# Antibody Fv swaps against a Streptomyces Fic toxin

The target was the toxin component of a Streptomyces Fic family toxin-antitoxin system.

Target sequence: MTHHLDLSQLLWTAEQVPGDPQADDLGVLIAGSARTQARACNHEVYGSVPLKAAALMQTLALLAPLERSNKAFAFASARAFMKANGLRLQPPPDELRKVLASIAPGAAGVRALSEHLHRWAQR

Starting Fv, numbered sequentially along each chain: VH: QVQLVQSGAEVKKPGASVKVSCKGSGYDSDFYSIHWVRQAPGQRLEWIGEIDNLGEYDKYNQKFKGRVTLTVDISASTAYMELSSLRSEDTAVYYCARRDGSGRLDIWGQGTLVTVSS VL: DVVMTQSPLSLPVTPGEPASISCRSSQSFSSSRRLKRLNWYLQKPGQSPQLLIYGASNRASGVPDRFSGSGSGTDFTLKISRVEAEDVGVYYCMQGAHYPPTFGQGTKVEIK

All structures and outcomes were computed rather than measured, so every effect on binding is a prediction.

## Heavy-chain CDR-H3 and CDR-H1

Step 1 scored heavy-chain S102T, in CDR-H3. Predicted verdict: neutral. The starting Fv had no reliable placement on the toxin, and threonine, another small hydroxyl side chain, found no lasting contact. The start remained the template.

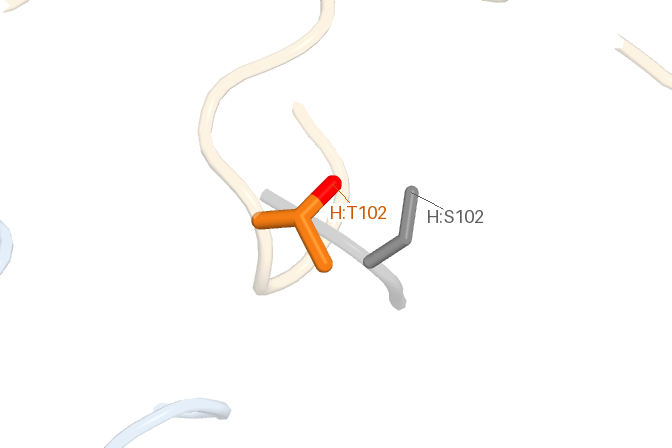
Heavy-chain S102T, with the old binder overlaid on the new pose, the old side chain gray and the new orange; target residues, blue in close-ups, are too distant to appear. These views use one predicted model apiece and draw its polar contacts as dashes; the text goes by what most predictions agree on, which may be fewer bonds.

The takeaway for step 2, heavy-chain F31D in CDR-H1, was that predicted binding deteriorated. An aromatic ring became a small acid, but neither version docked convincingly, so contacts could not explain the loss.

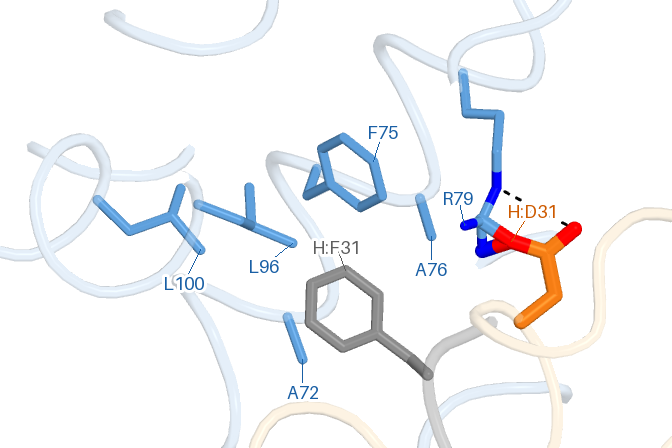
Heavy-chain F31D with target A72, F75, A76, R79, L96 and L100.

If I had to sum up the prediction for step 3, heavy-chain S102P, it would be far better. The Fv now took a defined pose, with proline against target E15. Proline restricts the backbone and may have held CDR-H3 in a suitable shape, which serine and threonine could not enforce. This became the template.

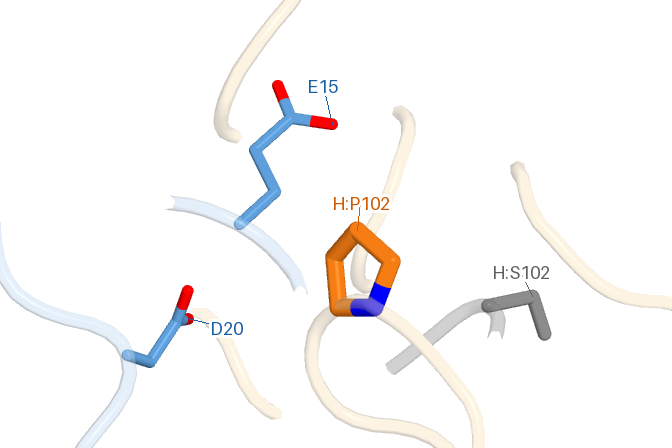
Heavy-chain S102P with target E15 and D20, the old binder overlaid on the new pose.

The outcome of step 4, heavy-chain S33F in CDR-H1, was a large loss of predicted binding. Serine had rested against target P18, and with phenylalanine the pose became uncertain. The ring was probably too bulky there.

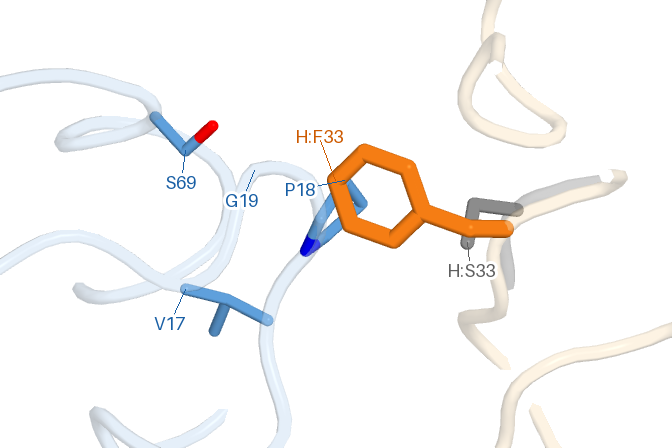
Heavy-chain S33F overlaid on the earlier pose, with target V17, P18, G19 and S69.

Step 5 scored heavy-chain P102R. Predicted verdict: a large loss. Although proline had touched the acidic target E15, arginine found no stable partner. Heavy-chain D30 and S33 also left target P91 and P18, respectively, and heavy-chain R99 lost its hydrogen bond to the target E15 backbone. Loop shape seemed to matter more than charge.

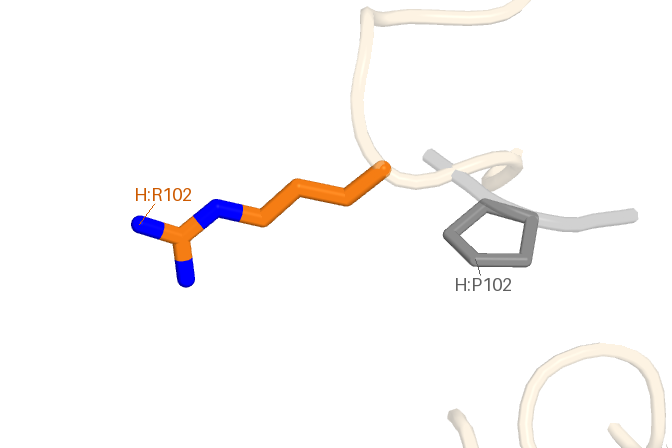
Heavy-chain P102R, the old binder overlaid on the new pose, with no target residue in range.

## Light-chain CDR-L1

The takeaway for step 6, light-chain K36M, was that modelled binding deteriorated sharply. Lysine had formed a salt bridge with target E15. Methionine, similarly long but uncharged, held no contact, and heavy-chain S33 came away from target P18.

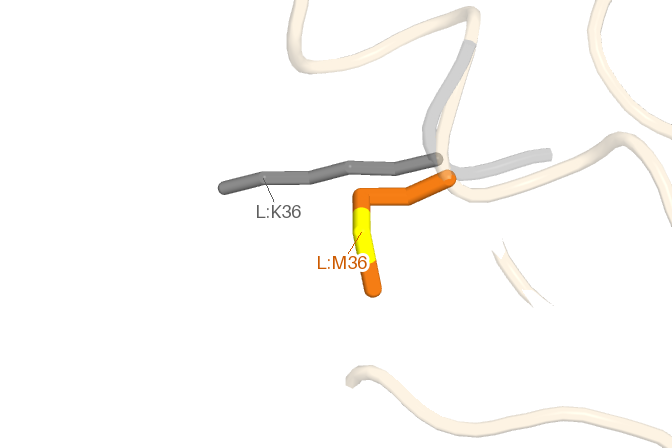
Light-chain K36M, the old binder overlaid on the new pose, with no target residue in range.

In a word, the prediction for step 7, light-chain K36S, was worse. Serine also gave up the bridge, while light-chain R33 and R37 stopped packing against target Q22 and D20, respectively. Both neutral replacements hurt, suggesting that the positive charge mattered. The template kept lysine.

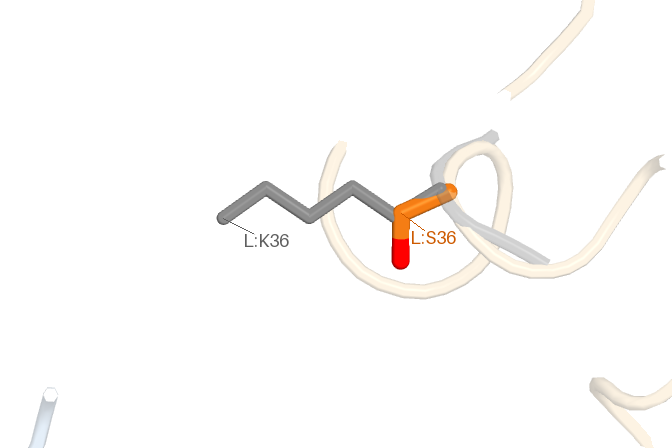
Light-chain K36S, the old binder overlaid on the new pose, with no target residue in range.

## Across the heavy-chain loops

The outcome of step 8, heavy-chain F31I, was a gain in predicted binding. Phenylalanine had touched target A72, whereas isoleucine nestled among P18, A72, F75 and A76. In CDR-H2, heavy-chain L54 gained target A72 and R97, and heavy-chain E56 reached target S69. The compact, branched side chain apparently fitted this nonpolar patch better, and the swap entered the template.

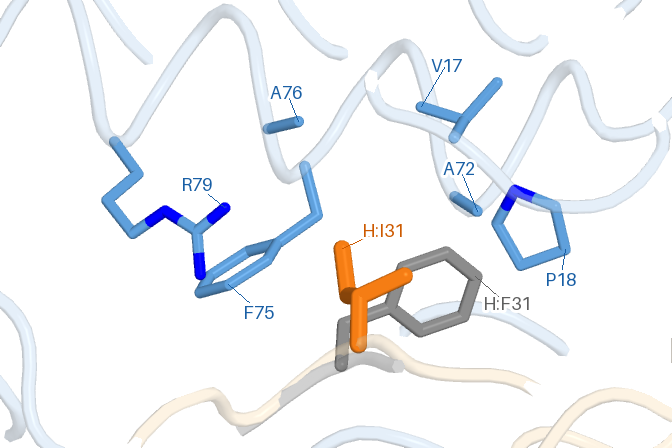
Heavy-chain F31I with target V17, P18, A72, F75, A76 and R79.

Step 9 scored heavy-chain S29Y, I31F and P102R together. Predicted verdict: a large loss. Serine had only grazed target R79, while isoleucine had occupied the nonpolar patch and proline had met target E15. No credible pose remained. The residues introduced at 31 and 102 had each fared worse before, but the tyrosine's share was unknown.

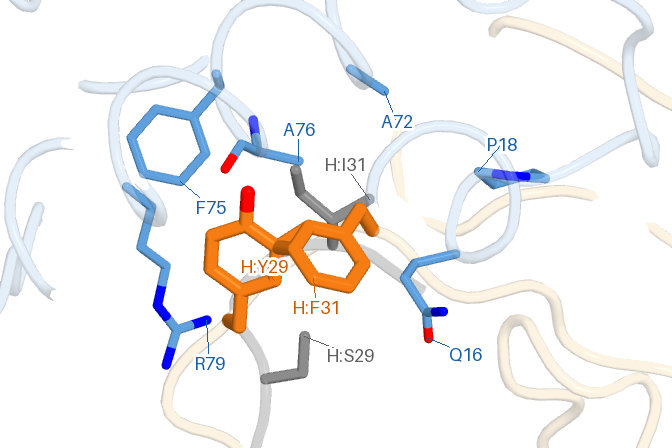
Heavy-chain I31F and S29Y with target Q16, P18, A72, F75, A76 and R79.

The takeaway for step 10, heavy-chain I31S, L54E and E56H, was that predicted binding fell steeply. Serine merely brushed target P18. Glutamate lost leucine's packing on target A72, L96, R97 and L100, and histidine lost the contacts of heavy-chain E56, including hydrogen bonds to the target backbone at N70, K71 and A72. The pose shifted, and new contacts with target D20 and Q22 did not compensate. Stripping away nonpolar surface probably contributed, though no single swap could be blamed.

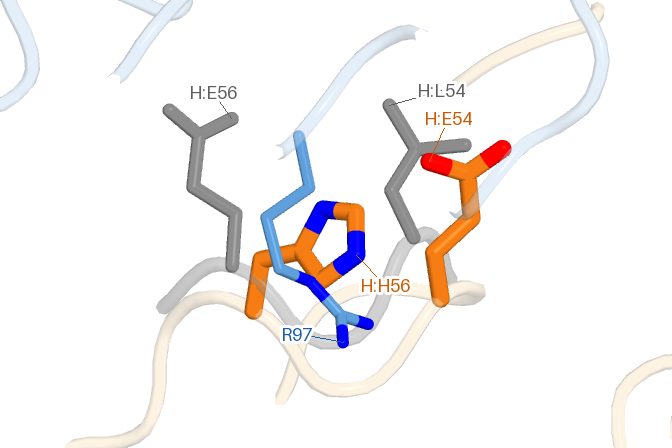
Heavy-chain E56H and L54E with target R97, the old binder overlaid on the new pose.

Summed up briefly, step 11, heavy-chain S33F on the newer template, was predicted to be far worse. The ring reached target G19 and R68 as well as serine's partner P18, but the Fv moved. Heavy-chain E50 gained a salt bridge to target R68, while heavy-chain D30 lost its bridge to target R79 and heavy-chain I31 left P18. Bulk here again seemed incompatible with the template's pose.

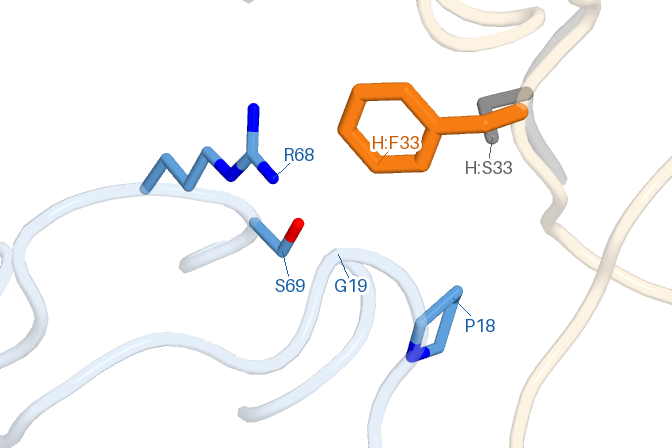
Heavy-chain S33F with target P18, G19, R68 and S69, the old binder overlaid on the new pose.

The outcome of step 12, heavy-chain E56P, was a loss of predicted binding. Glutamate had lain against target S69 and K71 and hydrogen-bonded to the backbone from N70 to A72. Proline kept none of this, and heavy-chain L54 slipped off target R97. Either the missing polar group or a constrained CDR-H2 could have been responsible.

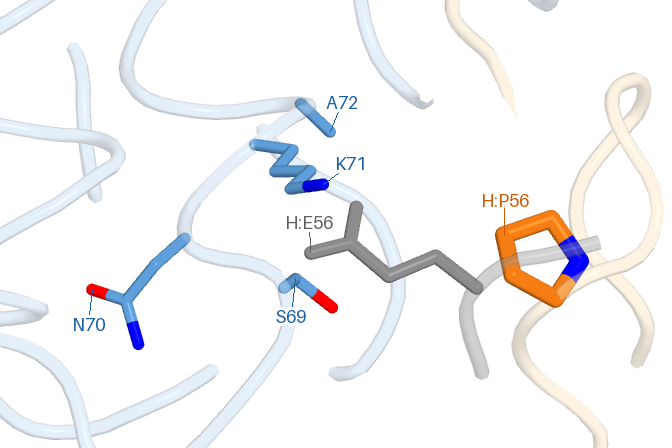
Heavy-chain E56P with target S69, N70, K71 and A72.

## Light-chain and heavy-chain loops together

Step 13 scored light-chain R33Y, in CDR-L1. Predicted verdict: gain. Tyrosine kept arginine's packing against target Q22 but dropped its hydrogen bond to the D20 backbone. Heavy-chain I31, L54 and framework I74 gained target L96, P93 and D94, respectively, while some CDR-H2 contacts around target S69 to A72 disappeared. The benefit may have come from this resettling, since the local contacts did not explain it. Tyrosine joined the template.

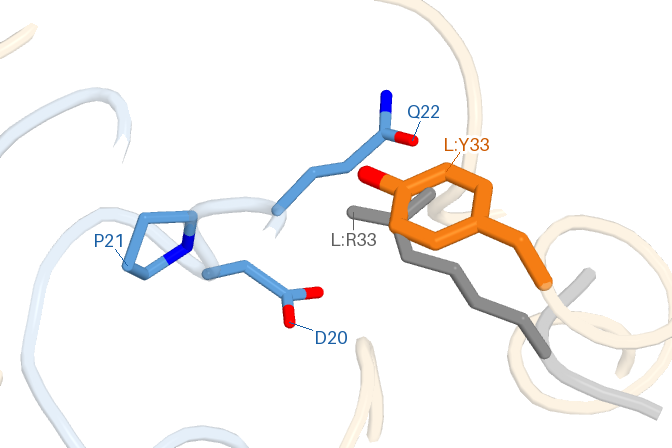
Light-chain R33Y with target D20, P21 and Q22.

The takeaway for step 14, heavy-chain L54E alone, was that computed binding deteriorated greatly. Leucine had covered target P93, L96 and R97. Glutamate retained only R97, and heavy-chain I74 lost target P93 and D94. Despite the nearby arginine, this helix appeared to prefer a hydrophobic partner.

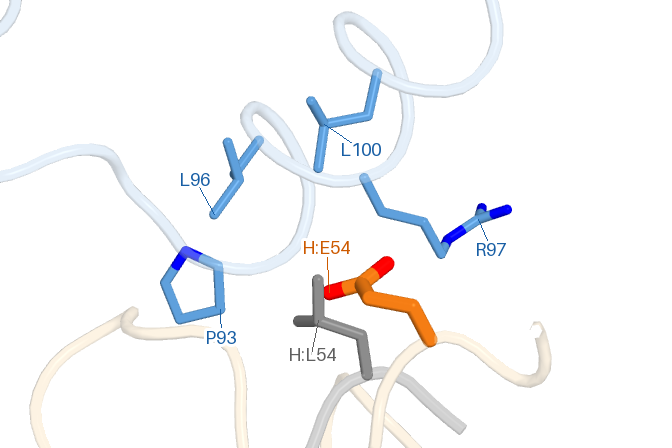
Heavy-chain L54E with target P93, L96, R97 and L100.

Step 15 combined heavy-chain D100E and D106S in CDR-H3 with light-chain H98E in CDR-L3, and in a word the prediction was better. Of the old residues, only D100 had even skimmed the target, at Q16, and none of the new ones held a contact. Elsewhere, light-chain Y33 gained packing and a hydrogen bond to the backbone at target D20, light-chain K36 added packing on target E15, and heavy-chain R99 stopped packing on D20. The effect was presumably indirect and could not be assigned to one swap. All three entered the template.

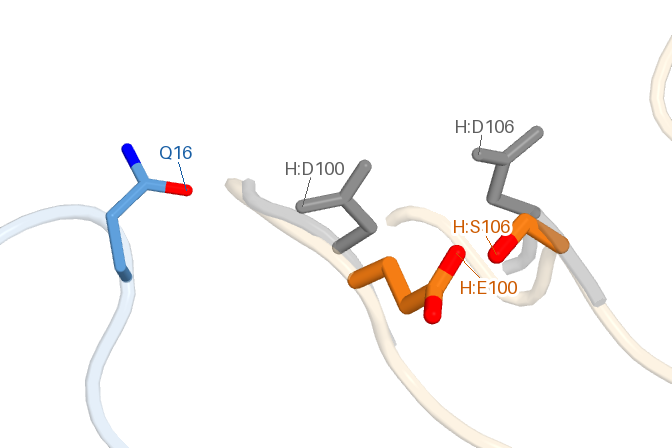
Heavy-chain D100E and D106S with target Q16.

The outcome of step 16, heavy-chain S33Y with light-chain Y33Q and K36F, was a large loss of predicted binding. The old residues had together engaged target E15, P18, D20 and Q22, and the variant could not be placed reliably. Bulk at heavy-chain 33 and lost charge at light-chain 36 both echoed earlier setbacks, although this step did not separate the swaps.

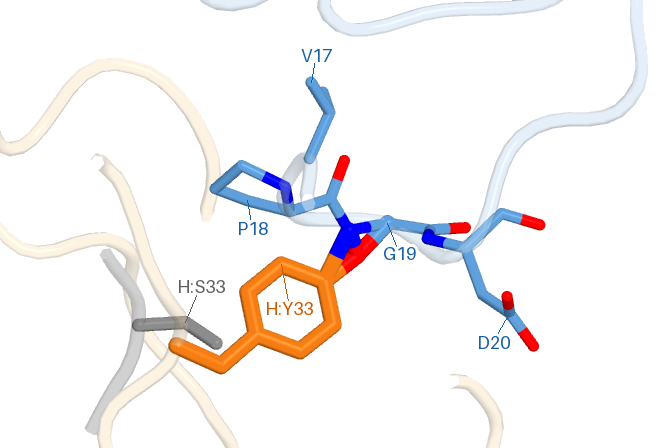
Heavy-chain S33Y with target V17, P18, G19 and D20.

Step 17 scored heavy-chain I31F with light-chain Y33R and K36R. Predicted verdict: a large loss. Locally, little looked amiss: phenylalanine kept isoleucine's partners and added target L100, light-chain R33 formed a salt bridge with target D20, and light-chain R36 kept the bridge to target E15, though not the packing. However, heavy-chain L54 lost target P93 and L96, and heavy-chain S29 lost its hydrogen bond to the target L89 backbone. Those losses may have outweighed the new charge pairs, and the template stayed unchanged.

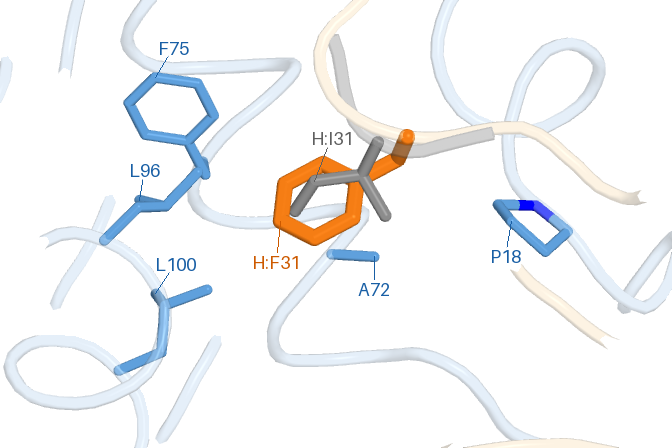
Heavy-chain I31F with target P18, A72, F75, L96 and L100.

## The whole interface

The best design was the template from step 15, with a confidently modelled interface and far better predicted binding than the start. It carried heavy-chain F31I, D100E, S102P and D106S, plus light-chain R33Y and H98E.

Final Fv: VH: QVQLVQSGAEVKKPGASVKVSCKGSGYDSDIYSIHWVRQAPGQRLEWIGEIDNLGEYDKYNQKFKGRVTLTVDISASTAYMELSSLRSEDTAVYYCARREGPGRLSIWGQGTLVTVSS VL: DVVMTQSPLSLPVTPGEPASISCRSSQSFSSSYRLKRLNWYLQKPGQSPQLLIYGASNRASGVPDRFSGSGSGTDFTLKISRVEAEDVGVYYCMQGAEYPPTFGQGTKVEIK

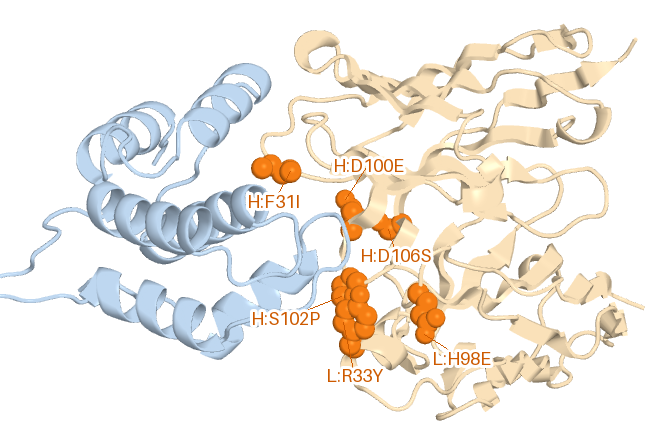
The final complex, with the target pale blue, the binder pale orange and side chains that differ from the start as orange spheres.

Against the target's helices, the predictions favored aliphatic side chains: isoleucine at heavy-chain 31 for target A72, F75, L96 and the adjoining P18, and leucine at heavy-chain 54 for target P93, L96 and R97. Heavy-chain I74 extended this packing, and heavy-chain D30 paired with target R79.

Along target E15 to Q22, they favored positive charge facing the acids, with light-chain K36 bridging to E15, and heavy-chain R99 and light-chain R37, neither of them varied, bridging to D20. They also preferred proline at heavy-chain 102, tyrosine at light-chain 33 and a small serine at heavy-chain 33. They disfavored aromatic bulk at heavy-chain 33, acids at heavy-chain 31 or 54, proline at heavy-chain 56, arginine at heavy-chain 102 and neutral residues at light-chain 36.